Side-chain recognition of SarZ by an antibody Fv

The starting design was an antibody Fv modelled against SarZ, a helix-turn-helix transcriptional regulator from Lebetimonas, and it rested on the target mainly through its light chain. All structures and changes in binding described here were predicted by computation, and none was confirmed by measurement.

Target, possibly one domain of the full protein: MNLDIESFISLKLSNTLNTMRKVFNKAILEYDISSEQYIVLKLINEKKLTPTKIADILNKDKAAITRFINALEHKKLIKKENFIDKRSYKIVITEKGKTVLKDIDNIVLKFRKKIEKNISKEKIECLFEVLAKIEKIMKD

Starting design: VH: EVQLQQSGPELVKPGASVKMSCKASGYNFTKYEMHWVKQKPGQGLEWIGYIFPGDGDTKYNEKFKGKATLTSDKSSSTAYMELSSLTSEDSAVYYCAREPSLAYWGQGTLVTVSA VL: DIVMTQSPATLSVTPGDRVSLSCRASQSVVDELHWYRQKSHESPRLLIKYASMLQSGIPSRFSGSGSGSDFTLSINSVEPEDVGVYYCQNDEGGVLTFGSGTKLEIK

Here is the predicted structure of the unmutated complex.
């Protein structure tokens, strides 16, 4: 059995992901935000999550998420609202943040539609199923 | 087209003050922080501070508090930096640069402090 | 305070070489890491923002990678015009910290 590098699943996934990121990064270049900051902003808006929950979802430590939150706050995309006891706070997206999120969501939807126009729904569903199985196998 | 045009070189004596300018064009001056950066000859970049022209908010590197004063004039779209009590350690090129990610830089103002 | 450590201090290369420049933060900066090149007698020029986002007008031979505290700027085939000093820079809530720089020169 030959281990041809062109048969490596991990290399194909990495190359695909890198290509998608490069195109996406170019498309959002005019917004003062990284793709990962966009994901954090989206989580804040849609799920009303605490910093601890965001850290769990993204598999990052809480200090890293706090730095993301501080960056987004400095850019005025979110704000912190203190409760009466002042030992806790709630993170709320701003109107500027909603506008940025909406604009970038539209870019994501455009890319998704381009993929769906050229690849059948059945193949995309099969891809998701295969990726989920690979992930489970590697955890065992 | 975003442009940052800085004032010309300054030759000054120790103990004096100097005020330099950074005239912005091609964007809404009140919407972005203007940062200032020091570079001594043959050395690296050192952040001084910023001003947000929209409300005049400033933040300084602790090292430059009392040395540098940042102001701006909305009507002329110009940011200013004044350096006080000049010494030979203040001889450098000073840049203005606009956020985000300091994508736009002025050409630099050379300050030479000489007895 | 965040300290940005760049290595090597000087890198001498032959045109066509692939080179990598290192930037290490004293604590995690996540992705608030930007790269500049300064040619002799010129203002710094932004190359890469947010660790890996290539700035418009910058040649594709430049790329950035890393997150957290360890970052790399790569040039996959150095050209003579790439000589200069390369700086990494962190932005923490509007407070900027520059690395010490890596001088790239042609031998």

Binder residues are marked HC (heavy chain) or LC (light chain), and unmarked residues belong to the target. Numbering is sequential along each chain and follows no antibody scheme.

CDR-L1 lay across Ser34, Gln37, Ala64, Arg67, Phe68 and Ala71 and reached Lys75. CDR-L2, with the adjoining framework residue LC Lys49, covered the stretch from Asn25 to Ser34, while CDR-L3 met Arg67 and His74. The heavy chain contributed a hydrogen bond from HC Glu33 to His74, and its CDR-H3 sat beside Asp32.

1. According to the prediction, LC M53Y made the binder worse at holding the target. In CDR-L2, LC Met53 had nestled against Asn25, Ile28, Leu29 and Ser34. The mutant could not be placed reliably, so its contacts were unknown. A flexible methionine can follow an uneven, partly nonpolar surface, which a broad, rigid ring may have been unable to do. The starting design was kept.

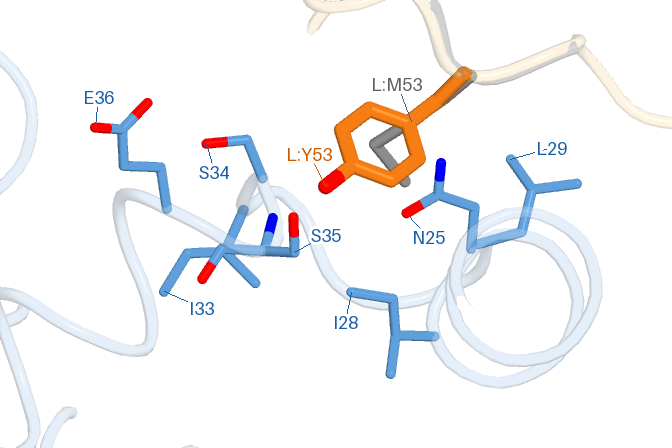
LC M53Y laid onto the earlier pose near Asn25, Ile28, Leu29 and Ser34, with the old side chain in gray, the new one in orange and target residues in blue. Throughout, dashed lines are the polar contacts of just the one model drawn; the text counts only contacts that most of the models share.

2. When HC E33N, LC E32D and LC Y50F were introduced together, predicted binding weakened. HC Glu33 in CDR-H1 had hydrogen-bonded to His74. LC Glu32 in CDR-L1 had lain against Ala71, with a hydrogen bond to Gln37 and a salt bridge to Lys75, and LC Tyr50 in CDR-L2 had hydrogen-bonded to Asp32. Shortening two side chains and removing a hydroxyl put all these polar links at risk. No dependable pose emerged, and no single replacement could be blamed.

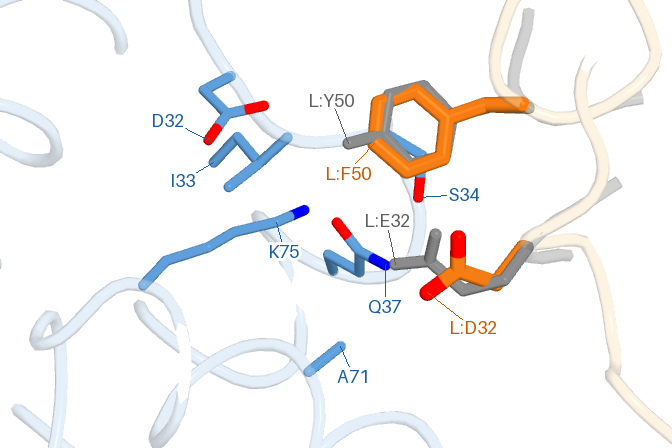
LC Y50F and LC E32D, shown with Asp32, Gln37, Ala71 and Lys75.

3. Under LC D31G, predicted binding was worse. LC Asp31 in CDR-L1 had hydrogen-bonded to Ser34 and Gln37 and touched Phe68, although it lay near the like charge of Glu36. Glycine removed that charge along with the whole side chain, and the mutant's position became uncertain. The contacts, and perhaps the shape of the loop, apparently mattered more than the repulsion.

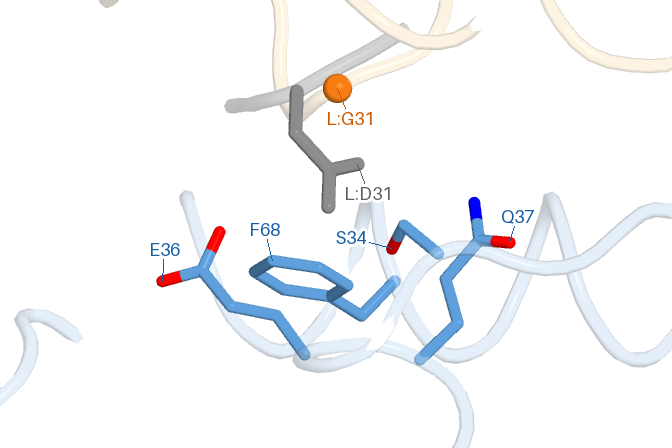
LC D31G beside Ser34, Glu36, Gln37 and Phe68.

4. Binding with LC S28M, LC D31N and LC G94A worsened in the prediction. LC Ser28 in CDR-L1 had made a backbone hydrogen bond to Arg67, and LC Gly94 in CDR-L3 had only grazed His74. Asparagine at LC 31 preserved the size of aspartate while trading a charged acceptor for a neutral amide. With three replacements and no trustworthy pose, the cause remained open.

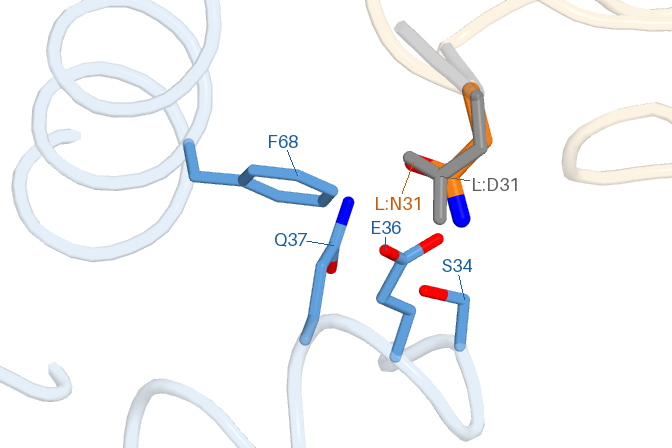
LC D31N laid onto the earlier pose, with Ser34, Glu36, Gln37 and Phe68.

5. With LC Y50K, the modelled association with the target seemed to deteriorate. Besides its hydrogen bond to Asp32, LC Tyr50 had laid its ring along the loop formed by Asp32, Ile33 and Ser34. Lysine could in principle pair with Asp32, but no convincing arrangement was found. This single replacement suggested that a complementary charge was a poor substitute for a flat ring with a hydroxyl.

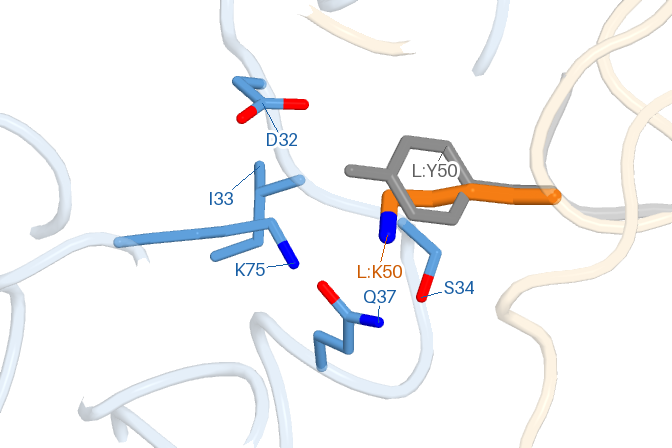
LC Y50K laid onto the earlier pose, with Asp32, Ile33, Ser34 and Lys75.

6. The predicted affinity conferred by HC S101N and LC Y50Q trailed that of the best design so far. HC Ser101 in CDR-H3 had been in only marginal contact with Asp32. Glutamine at LC 50 could still donate a hydrogen bond but offered no aromatic face to the target loop. Loss of the ring was a plausible cause, though the pose was unresolved and the effects could not be separated.

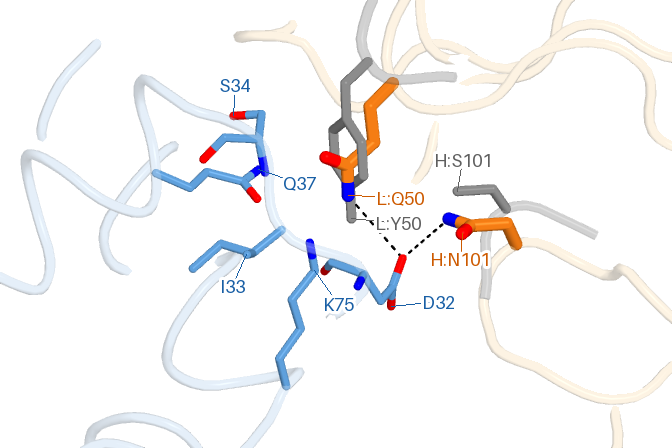
LC Y50Q and HC S101N, shown with Asp32, Ile33 and Ser34.

7. According to the prediction, HC P100S with HC S101D left the binder less able to hold the target. HC Pro100 had rested against Asp32. The replacements freed the CDR-H3 backbone and added a carboxylate near that acidic residue, to which HC Glu99 was already close. No reliable pose was available to show whether either mattered, and the starting design remained the best so far.

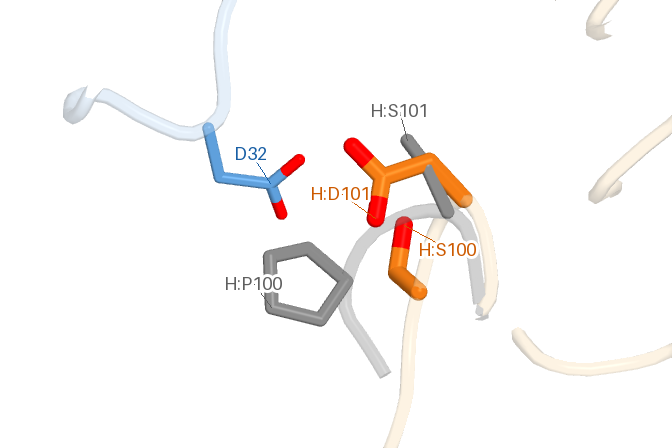
HC P100S and HC S101D laid onto the earlier pose beside Asp32.

8. When HC E33Y was introduced, predicted binding improved greatly. The glutamate had offered just a hydrogen bond to His74. The tyrosine pressed against both His74 and Lys76, and it hydrogen-bonded to Lys76 and to the backbone of His74. Nearby, HC Phe52 came to rest on Lys76, and HC Glu99 gained packing and a hydrogen bond with His74. A ring with a polar tip seemed well suited to this helix end and the loop beyond it, where it could cover histidine and the long lysine chain while reaching the backbone. This mutant became the best design so far.

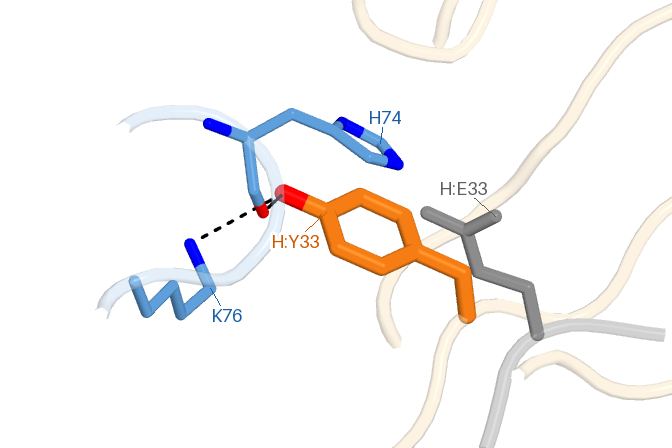
HC E33Y with His74 and Lys76.

9. Under LC Y50L, LC S52L and LC G94N, predicted binding was far worse. LC Tyr50 by now hydrogen-bonded to Lys75 as well as Asp32, and leucine could make neither bond. LC Ser52 and LC Gly94 had merely brushed Asn25 and His74, respectively. The mutant had no credible pose, as with the earlier mutants lacking LC Tyr50, although the two other enlarged side chains could also have contributed.

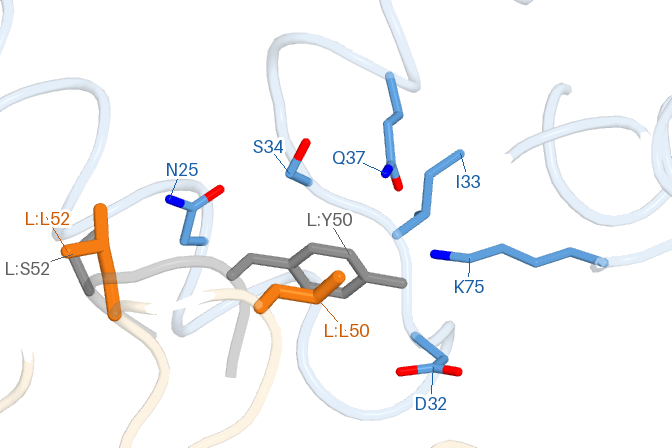
LC Y50L and LC S52L, shown with Asn25, Asp32, Ile33, Ser34 and Lys75.

10. Binding with HC Y50F and LC G93A was predicted to improve. In CDR-H2, HC Phe50 lay against His74 just as the tyrosine had. In CDR-L3, LC Ala93 kept the backbone hydrogen bond to His74 and added contact with Asn70. The new methyl group, apparently filling a small gap against the helix, was the visible gain, but this mutant alone could not assign the credit. Both replacements were carried forward.

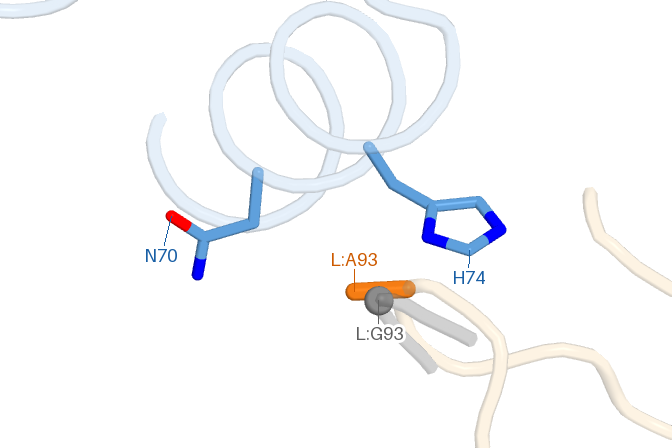
LC G93A with Asn70 and His74.

11. With HC Y33E and HC P100F, the modelled association seemed to deteriorate sharply. The restored HC Glu33 touched and hydrogen-bonded to His74, but the tyrosine's links to Lys76 and to the His74 backbone were gone. HC Glu99 lost its hydrogen bond to His74, and LC Ala93 shifted its packing from Asn70 to His74. HC Phe100 simply lay against Asp32, as proline had. Given the earlier gain from HC Tyr33 alone, its removal was the likelier cause.

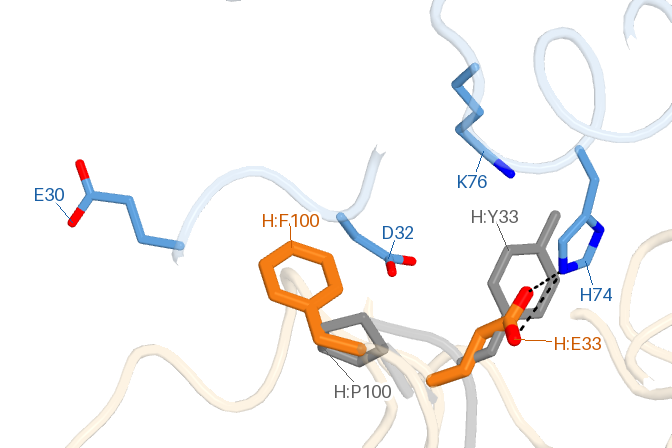
HC Y33E and HC P100F, shown with Asp32, His74 and Lys76.

12. The predicted affinity conferred by LC A93G fell below that of the best design so far. The backbone hydrogen bond to His74 survived, but the contact with Asn70 disappeared. This reversion isolated the methyl group, which presumably helped by packing against the helix and perhaps by steadying CDR-L3. LC Ala93 was retained.

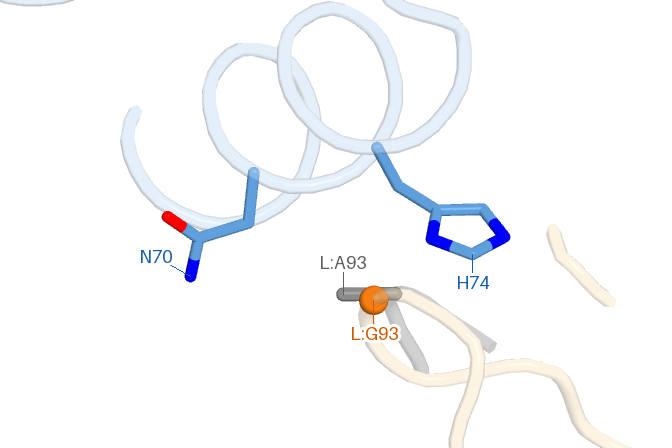
LC A93G with Asn70 and His74.

13. According to the prediction, HC E99Q made the binder neither appreciably better nor worse at holding the target. Glutamine kept the hydrogen bond to His74 and removed the like charge near Asp32, while LC Ala93 gained contact with His74. Hydrogen bonding seemed to matter more than charge at this CDR-H3 position. The glutamate stayed.

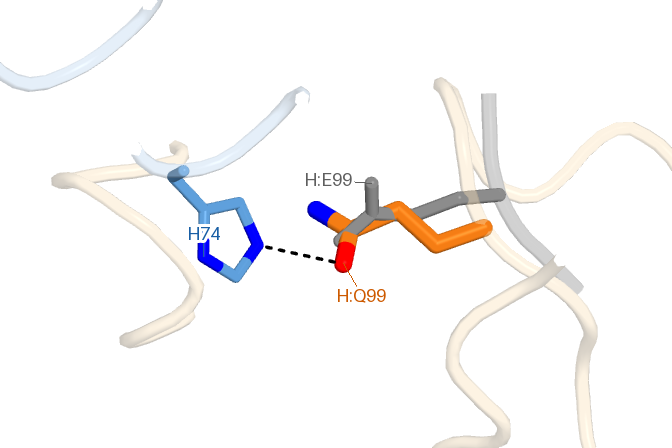
HC E99Q beside His74.

14. When HC P100D, LC S52N and LC E92D were introduced, predicted binding stayed about the same. HC Asp100 still touched Asp32 but brought a like charge close to it. LC Asn52 turned a glancing contact with Asn25 into a hydrogen bond, and the shorter LC Asp92 preserved the salt bridge to Arg67. Elsewhere, a salt bridge formed between HC Asp55 and Lys76, while that between LC Glu32 and Lys75 was lost. Gains and losses may have cancelled, and the mutant was not adopted.

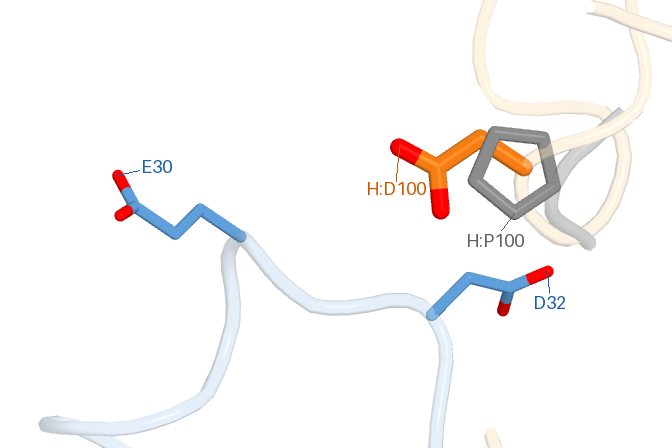
HC P100D with Glu30 and Asp32.

15. Under HC Y33H and HC P100Y, predicted binding was worse. HC His33 lay against Lys75 and Lys76 but made neither of the tyrosine's hydrogen bonds, and LC Ala93 lost contact with Asn70. HC Tyr100 reached His74 and Lys75, bonding to the His74 backbone and, through its own backbone, to Asp32. New backbone hydrogen bonds also joined HC Lys31 to Lys96 and HC Ser101 to Asp32, and HC Asp55 paired with Lys76. These additions apparently did not compensate for the loss of HC Tyr33, though neither replacement was tested alone.

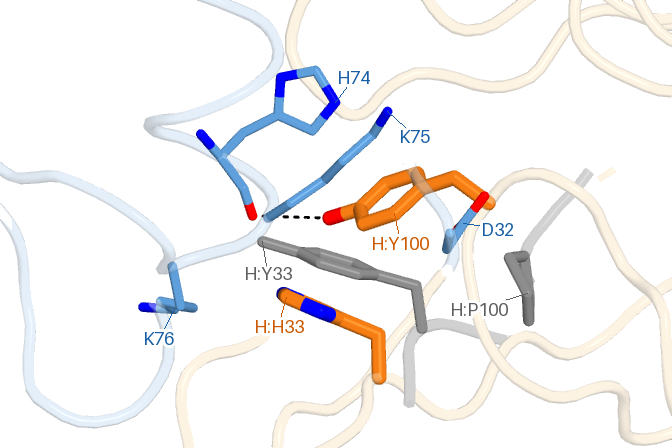
HC Y33H and HC P100Y, shown with Asp32, His74, Lys75 and Lys76.

16. Binding with HC P100G, LC L54E and LC Q55M improved in the prediction. Glycine reduced the proline's packing on Asp32 to a slight contact, and the two CDR-L2 positions only skimmed Leu29, before and after. HC Asp55 gained a salt bridge to Lys76, but that bridge had also appeared in mutants that did not improve. A more pliable CDR-H3 may have helped, though the contacts did not explain the result. All three replacements entered the best design so far.

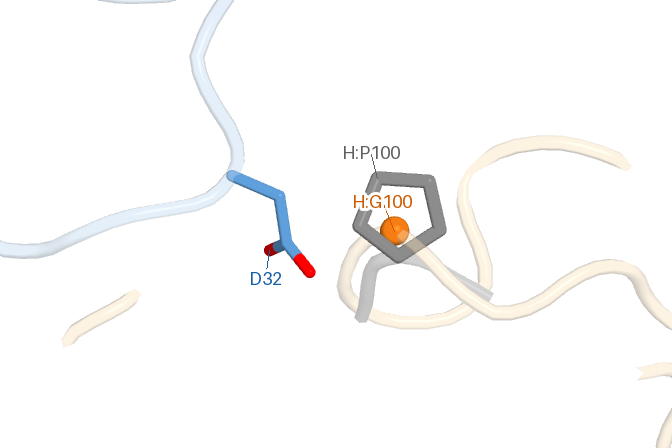
HC P100G beside Asp32.

17. With HC F50Y, LC V29I and LC S52N, the modelled association seemed to hold. HC Tyr50 met His74 as phenylalanine had. LC Ile29 in CDR-L1 lost the valine's backbone hydrogen bond to Arg67 and most of its packing there, and LC Asn52 only grazed Arg21 and Asn25. HC Glu99 also lost its contacts with His74. Why these losses cost so little was unclear, and the replacements were not kept.

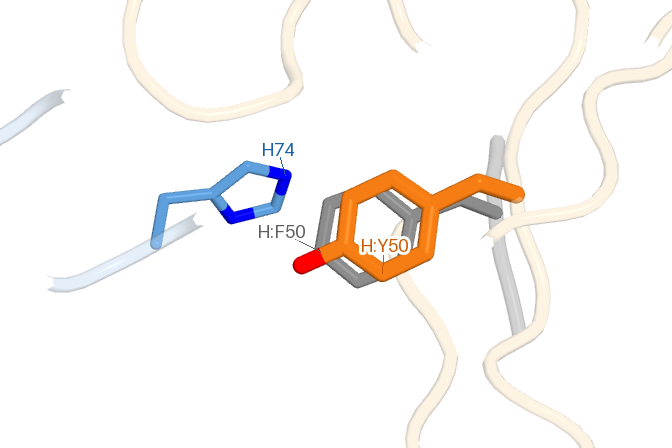
HC F50Y beside His74.

The best design overall was mutant 16, which carried HC E33Y, HC Y50F, HC P100G, LC L54E, LC Q55M and LC G93A. It was predicted to bind far better than the starting design, and its interface was modelled with moderate confidence.

Final design: VH: EVQLQQSGPELVKPGASVKMSCKASGYNFTKYYMHWVKQKPGQGLEWIGFIFPGDGDTKYNEKFKGKATLTSDKSSSTAYMELSSLTSEDSAVYYCAREGSLAYWGQGTLVTVSA VL: DIVMTQSPATLSVTPGDRVSLSCRASQSVVDELHWYRQKSHESPRLLIKYASMEMSGIPSRFSGSGSGSDFTLSINSVEPEDVGVYYCQNDEAGVLTFGSGTKLEIK

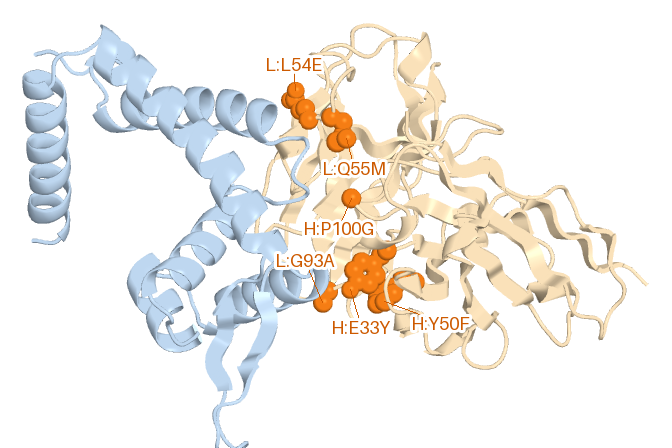
The whole final complex, with the target in pale blue, the binder in pale orange and the side chains that differ from the start as orange spheres.

The predictions favored an aromatic surround for His74 and Lys76. Tyrosine at HC 33 gave the clearest gain, supported in the final model by HC Phe50 and HC Phe52, with HC Asp55 pairing with Lys76. Either phenylalanine or tyrosine appeared acceptable at HC 50, as did glutamate or glutamine at HC 99. Against Asn70, alanine at LC 93 was preferred to glycine.

On the light-chain side, the predictions favored tyrosine at LC 50, covering the Asp32 to Ser34 loop and bonding to Asp32 and Lys75. They also favored flexible methionine at LC 53 against Ile28 and Leu29, and aspartate at LC 31 bonding to Ser34. In the final model, LC Val30 lay against Ala64, Arg67 and Phe68, and acidic side chains at LC 32 and LC 92 met Lys75 and Arg67, respectively, though these were less well tested.

The changes to avoid, on this computed evidence, were replacing HC Tyr33 or LC Tyr50, putting tyrosine at LC 53, and reducing LC Asp31 or LC Ala93 to glycine. Removing a like charge or adding contacts did not by itself ensure better predicted binding.